The starting design is a nanobody that, in the model, rests all three CDR loops against a largely helical face of KmtR, an HTH-type transcriptional regulator from Thiomonas sp. All structures here are computed, and every effect on binding is a prediction drawn from them rather than a measurement.

Target sequence: MVAEETIELLRAMANRRRLILLSLLLDGEHNVSALQALSGHTQACVSQHLAVMRKARLVAAQRRGHSVVYRLQPQVAGAVRELLGACLAPT

Starting nanobody: QVQLVESGGGLVRTGGSLRLSCAASGSGSNILRTKWYRQAPGLQREWIATIYIFGPTKYASSVEGRFTGSRENEETVYLYLNNLEPEDTAVYYCEVEIIRRGETYWGQGTQVTVSS

Predicted complex (target, then binder):
Amino acid sequence: MVAEETIELLRAMANRRRLILLSLLLDGEHNVSALQALSGHTQACVSQHLAVMRKARLVAAQRRGHSVVYRLQPQVAGAVRELLGACLAPT
Amino acid sequence: QVQLVESGGGLVRTGGSLRLSCAASGSGSNILRTKWYRQAPGLQREWIATIYIFGPTKYASSVEGRFTGSRENEETVYLYLNNLEPEDTAVYYCEVEIIRRGETYWGQGTQVTVSS
Repeated sequence: MVAEETIELLRAMANRRRLILLSLLLDGEHNVSALQALSGHTQACVSQHLAVMRKARLVAAQRRGHSVVYRLQPQVAGAVRELLGACLAPT
Repeated sequence: QVQLVESGGGLVRTGGSLRLSCAASGSGSNILRTKWYRQAPGLQREWIATIYIFGPTKYASSVEGRFTGSRENEETVYLYLNNLEPEDTAVYYCEVEIIRRGETYWGQGTQVTVSS
């Protein structure tokens, strides 16, 4: 039986731009400006995708002084690594 | 189990170019990102570039615009060093993180020497 939380997590990961953001967040915490600069997408686009991932409990926002940083939720990091490691063999 | 080999170093004149490579064997999975560092004699190791699996790159200000990193395939990353100056003389190291394990590995280093 597949838990509903697993389905929601997979749905939140099923997007090219979110997979890019997840790969960056596997390497460490980033604020939105850093994610924007690294991904090459607009701030609005990055913020929208972060909101989707936050609702699915893939990522968390944390206040750091004057800015907000995003991090991968530690309890799902292993699953994200398995998916990216298994599913990203180049063609 | 994972072995990293840097290569491509050598002696080059000021203004010249080199291509360094970082090849990981035995990884069993894709490399999440590769970091490049360099260490000149008597100085601390300096981060210079990070190349992520899906294309994002990040550079230290000292090399931005002159150095370009790219991923060749799941095992090999290149760092193109352009417009080299004597101050770029150093041993260049790569560090990789494997996606599945989250473990990091270092290469042995490759010497770059830029002559006047």

Numbering is sequential along each chain. In CDR1, L32 lies against target S23 and L26, while R33 forms a salt bridge with target D27. In CDR2, Y52 hydrogen-bonds to that same aspartate, and I53, F54 and P56 cover a mostly hydrophobic patch that includes target L19, I20, L24, L38 and L88. In CDR3, I99 rests on the target helix carrying R81, L84 and G85, with E97 and R100 pairing with target R81 and E82. This design is the first lead, and each mutant is made from the current lead and compared with it.

Should S29N+K58W+I99R go into the affinity-maturation round?

Prediction: No; it seems to undermine binding severely. In the lead, S29 in CDR1 has no lasting contact, K58 in CDR2 lies against target L38, and I99 sits beside target R81. The mutant cannot be placed reliably, so its contacts are unknown. An arginine next to R81 could be repelled, but none of these mutations can be singled out.

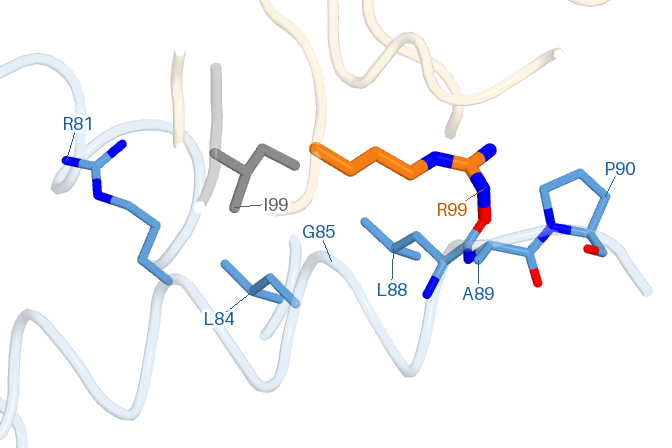
I99R near target R81, L84 and G85, with the old side chain gray, the new one orange and target residues blue. These views use one predicted model apiece and draw its polar contacts as dashes; the discussion ignores those that don't recur across predictions.

Does the nanobody attach better after I99L?

Prediction: Yes, it is expected to attach better. Leucine keeps the backbone hydrogen bond to target R81 and the contacts with L84 and G85, though it no longer lies against R81. It is as large and hydrophobic as isoleucine but branches farther from the backbone, which may suit the helix surface around a glycine. I99L is carried forward.

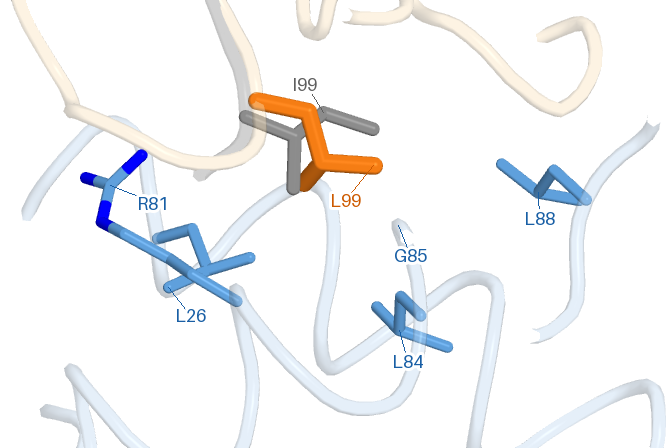
I99L beside target R81, L84, G85 and L88.

Would the P56Q mutant outcompete the current lead for the target?

Prediction: Yes, plausibly it would. Glutamine at this CDR2 position meets the same target residues as proline: I20, L24 and L38. Elsewhere, binder K35 gains a salt bridge to target D27 and Y52 settles against target L38, while F54 loses target L19. Removing the proline ring may let the loop adjust, though the local contacts do not explain the gain. P56Q joins I99L in the lead.

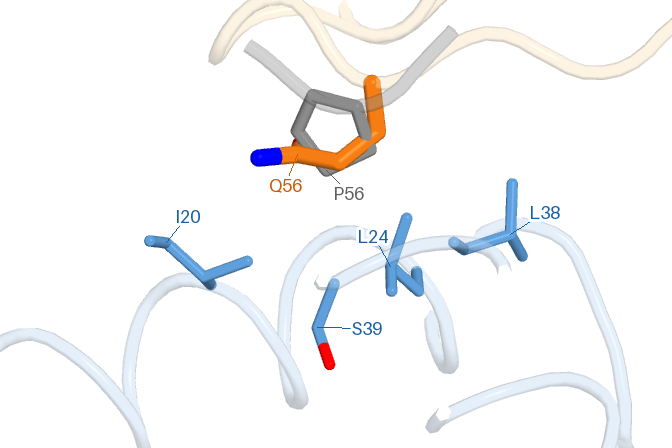
P56Q among target I20, L24, L38 and S39.

What does Y52L do to the modeled strength of the complex?

Prediction: It weakens it greatly. Tyrosine spans target L24, D27 and L38 and hydrogen-bonds to D27. Leucine keeps only L24, and the salt bridge from binder K35 to D27 also disappears. This mixed surface appears to favor a ring for the leucines together with a hydroxyl for the aspartate. Y52 stays.

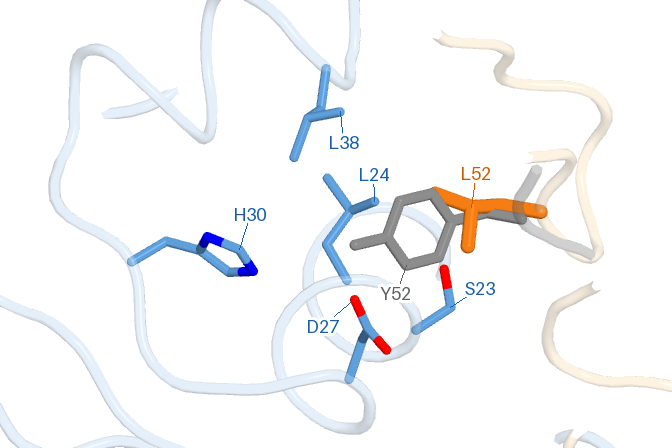
Y52L near target L24, D27 and L38.

Is R33L likely to improve, impair or maintain binding?

Prediction: It likely maintains it. Leucine still lies against target D27 but cannot form the salt bridge that arginine makes. That bridge seems dispensable, perhaps because the aspartate has other partners and a surface charge pair gains little over contact with water. The lead is unchanged.

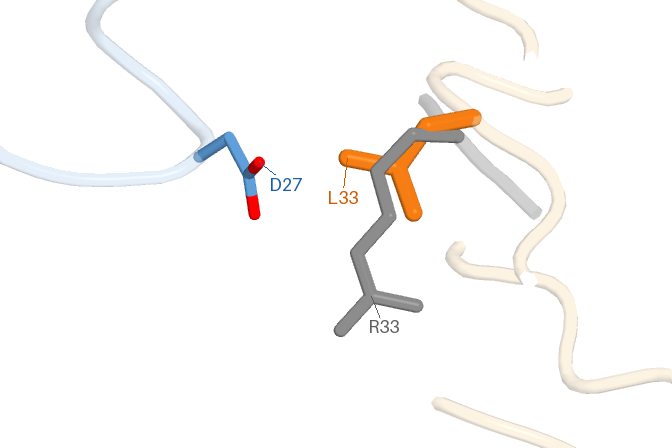
R33L next to target D27.

Does L32F+Q56I+R100K belong in the affinity-maturation round?

Prediction: No; modeled binding falls sharply. F32 adds target D27 to the contacts of L32, but I56 keeps only target L24, giving up I20 and L38. K100 merely grazes target R81 and E82, whereas arginine has a salt bridge to E82 and a hydrogen bond to the G85 backbone. Keeping the charge does not preserve those bonds here, although the loss cannot be assigned to one mutation.

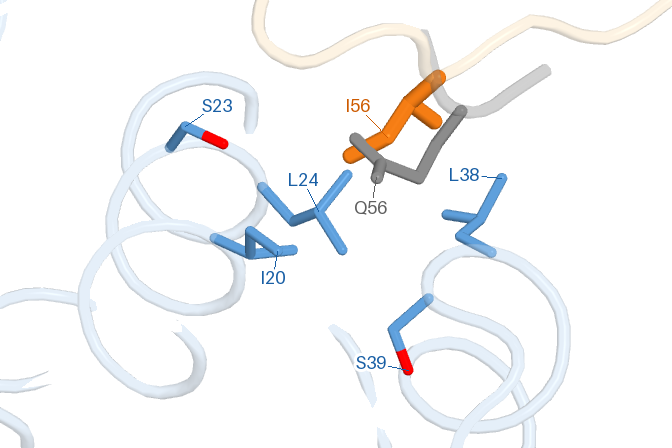
Q56I near target I20, L24 and L38.

Could you say whether G28F+L32V+T57P makes the nanobody attach better?

Prediction: No, it is expected to attach far less well. In the lead, L32 rests on target S23 and L26, while G28 and T57 only brush target T91 and L38. The model finds no trustworthy arrangement for the mutant. Losing a glycine and adding a proline could distort CDR1 and CDR2, and valine has less reach than leucine, but the cause remains open.

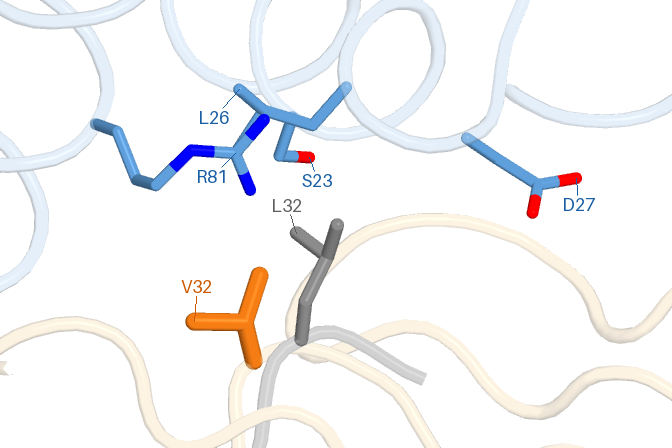
L32V near target S23, L26, D27 and R81.

Would the I53V mutant win the target from the current lead?

Prediction: Plausibly not; they look evenly matched. Isoleucine lies against target L88, and the shorter valine only skims S23 and L88. The isoleucine contact therefore seems to contribute little that valine cannot supply. The lead keeps I53.

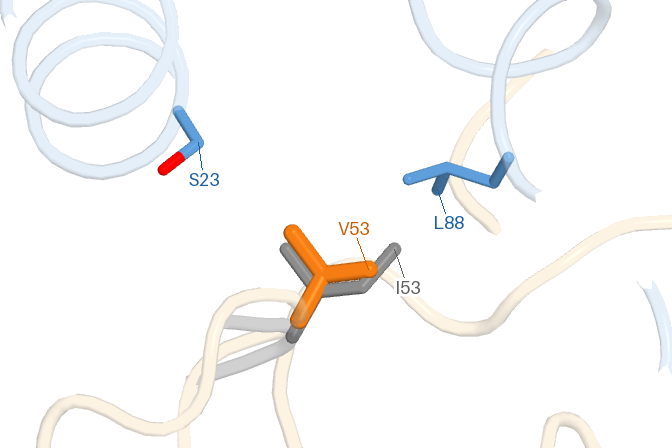
I53V beside target S23 and L88.

How does R33L+I53P+I98F affect the computed strength of the complex?

Prediction: It strengthens it. L33 gives up the salt bridge to target D27 but touches both L26 and D27. P53 extends beyond target L88 to S23 and L26, and the neighboring F54 gains target L19 and C87. In CDR3, I98 only brushes target R81, and F98 has no persistent contact. Binder K35 also loses its bridge to D27.

Closer hydrophobic packing may outweigh the lost charge pairs, with proline perhaps steadying CDR2. R33L alone looks neutral, but the effects of I53P and I98F are not separated. All three mutations enter the lead.

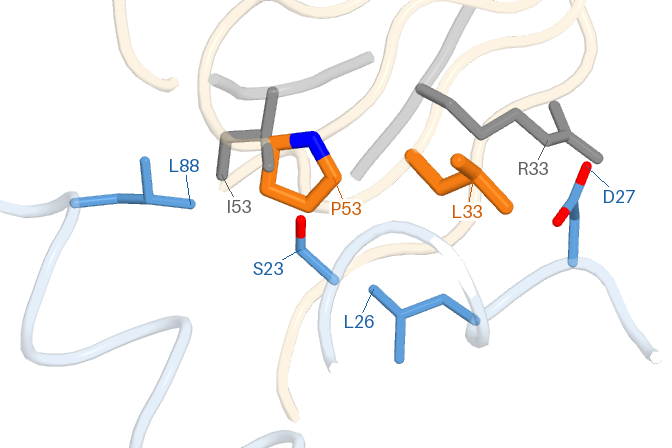
I53P and R33L with target S23, L26, D27 and L88.

Estimate whether P53Y improves, impairs or maintains binding.

Prediction: It likely impairs it. Tyrosine reaches target L84 and hydrogen-bonds to its backbone, but abandons the S23, L26 and L88 contacts of proline. Binder L33 loses target L26 as well, and F54 loses target C87. The large ring probably fits this site poorly, and the new hydrogen bond does not compensate. P53 stays.

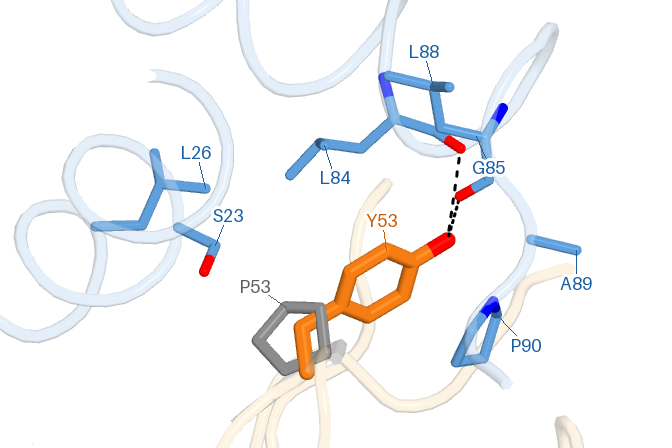
P53Y among target S23, L26, L84 and L88.

Should T57V go forward to affinity maturation?

Prediction: It is optional; modeled binding seems unaffected. Threonine and valine have similar shapes, and each makes only glancing contact with target L38, so the hydroxyl appears to matter little. Binder K58 loses a salt bridge to target D27 without evident cost. The lead keeps T57.

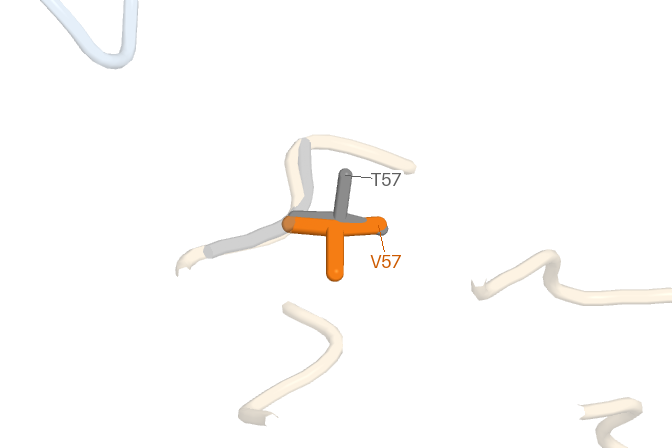
T57V, with no target residue close enough to be drawn.

After L33N+E97Y+R100S, does the nanobody hold the target better than before?

Prediction: No, its computed hold is much poorer. N33 keeps target L26 but loses D27. Y97 trades the glutamate's salt bridge with target R81 for a hydrogen bond, and S100 loses the bridge to target E82 with nothing steady in its place. Removing both CDR3 charge pairs is a plausible cause, though neither is tested alone.

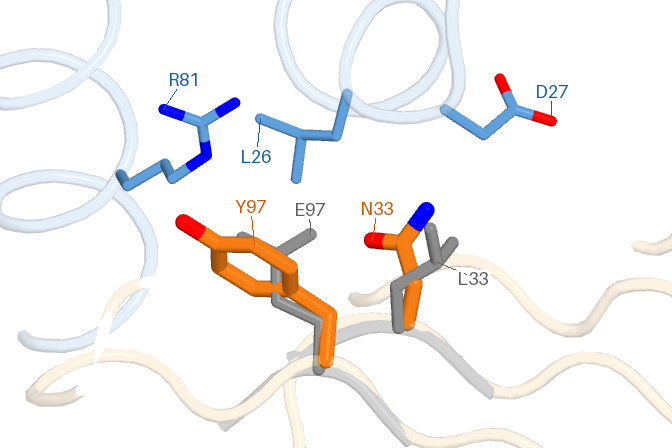
L33N and E97Y near target L26, D27 and R81.

Would the Y52R mutant outcompete the current lead?

Prediction: No, it would plausibly lose by a wide margin. Arginine might pair with target D27, but it removes the ring that covers target L24 and L38 and brings a charge to those leucines. No dependable bound structure emerges. Together with Y52L, this suggests that neither hydrophobicity nor a complementary charge alone replaces tyrosine.

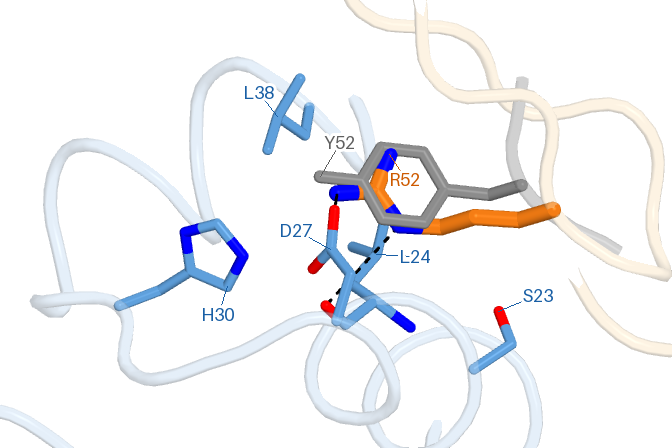
Y52R near target L24, D27 and L38.

What does N30S+P53L+Q56S do to the predicted strength of the complex?

Prediction: It weakens it substantially. S30 in CDR1 touches target L88, where asparagine has no regular partner. L53 keeps target S23 and L88 but loses L26, and S56 leaves target L24 for L38, hydrogen-bonding to its backbone. The whole nanobody shifts, and F54 loses target L84. The new contacts may come at the expense of the overall fit, with no single mutation clearly responsible.

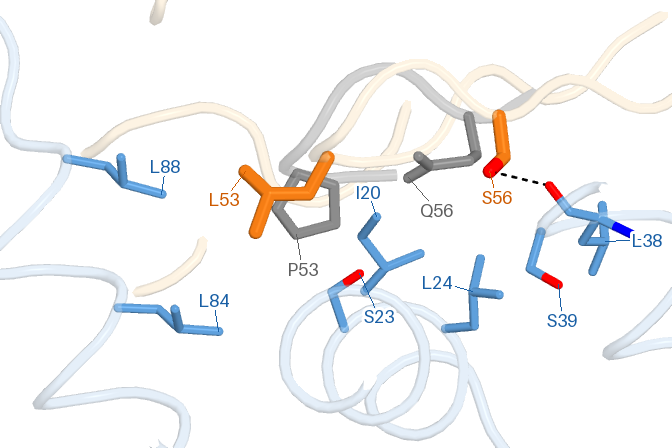
P53L and Q56S with target S23, L24, L38 and L88.

Would you expect Q56S+T57W+R100H to improve, impair or maintain binding?

Prediction: It likely impairs it badly. S56 again exchanges target L24 for a hydrogen bond to the L38 backbone. W57, despite its bulk, only grazes L38, as threonine does. H100 hydrogen-bonds to target E82 but, being mostly uncharged, does not reproduce the salt bridge. The changes at 56 and 100 are both suspects, and the tryptophan cannot be cleared either.

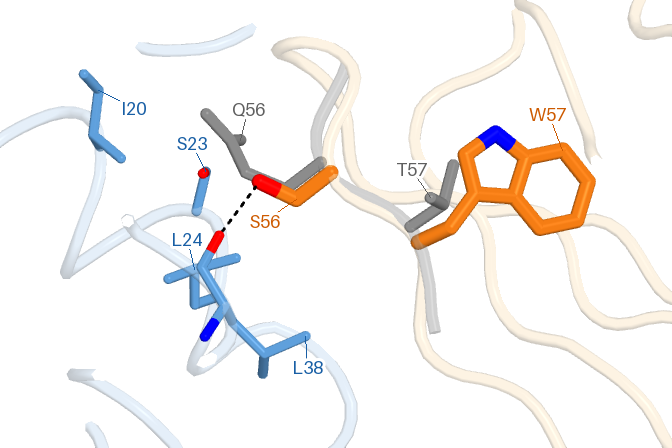
Q56S and T57W near target I20, L24 and L38.

Should P53A go into the affinity-maturation round?

Prediction: No; it seems to undermine binding greatly. Alanine hardly reaches target L88 and leaves S23 and L26 altogether. As with tyrosine, binder L32, L33 and F54 lose target R81, L26 and C87, respectively. Proline may both fill this site and hold the surrounding loops in place, which a methyl group would struggle to do. P53 stays.

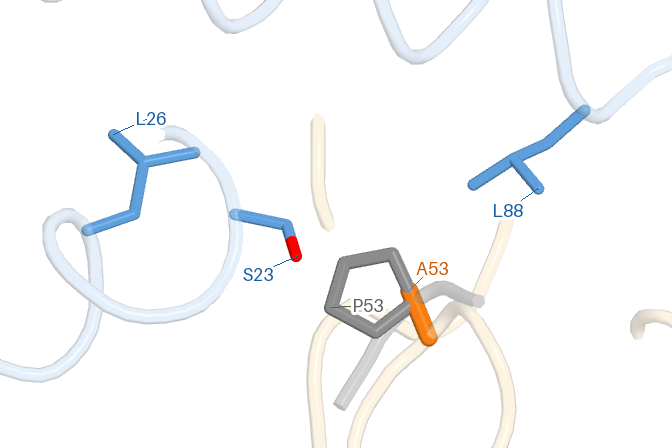
P53A with target S23, L26 and L88.

The best design overall carries R33L+I53P+P56Q+I98F+I99L. It is predicted to bind far better than the start, and its interface is modeled with confidence.

Final nanobody: QVQLVESGGGLVRTGGSLRLSCAASGSGSNILLTKWYRQAPGLQREWIATIYPFGQTKYASSVEGRFTGSRENEETVYLYLNNLEPEDTAVYYCEVEFLRRGETYWGQGTQVTVSS

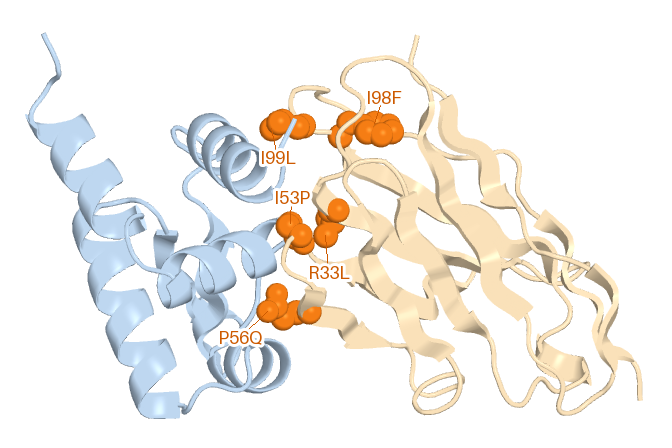
The final complex, with the target pale blue, the nanobody pale orange and side chains that differ from the start as orange spheres.

For this target, the predictions favor an interface built around CDR2. Keep tyrosine at binder position 52 to cover target L24 and L38 while hydrogen-bonding to D27. Position 53 suits a compact nonpolar side chain, with proline preferred to alanine or tyrosine in the final setting. F54, never varied, spreads across target L19, I20, S23, L84, C87 and L88, and glutamine is favored over proline at 56, beside target L24. In CDR1, leucines at 32 and 33 cover target L26, and 33 needs no positive charge. In CDR3, the models favor leucine at 99 against target G85, flanked by an acidic E97 for target R81 and a basic R100 for target E82.

The predictions argue against replacing Y52 with leucine or arginine, and against trading snug packing at 53 for a lone hydrogen bond. They also discourage serine or isoleucine at 56 and disturbing the CDR3 charge pairs, though that evidence comes only from combined mutations.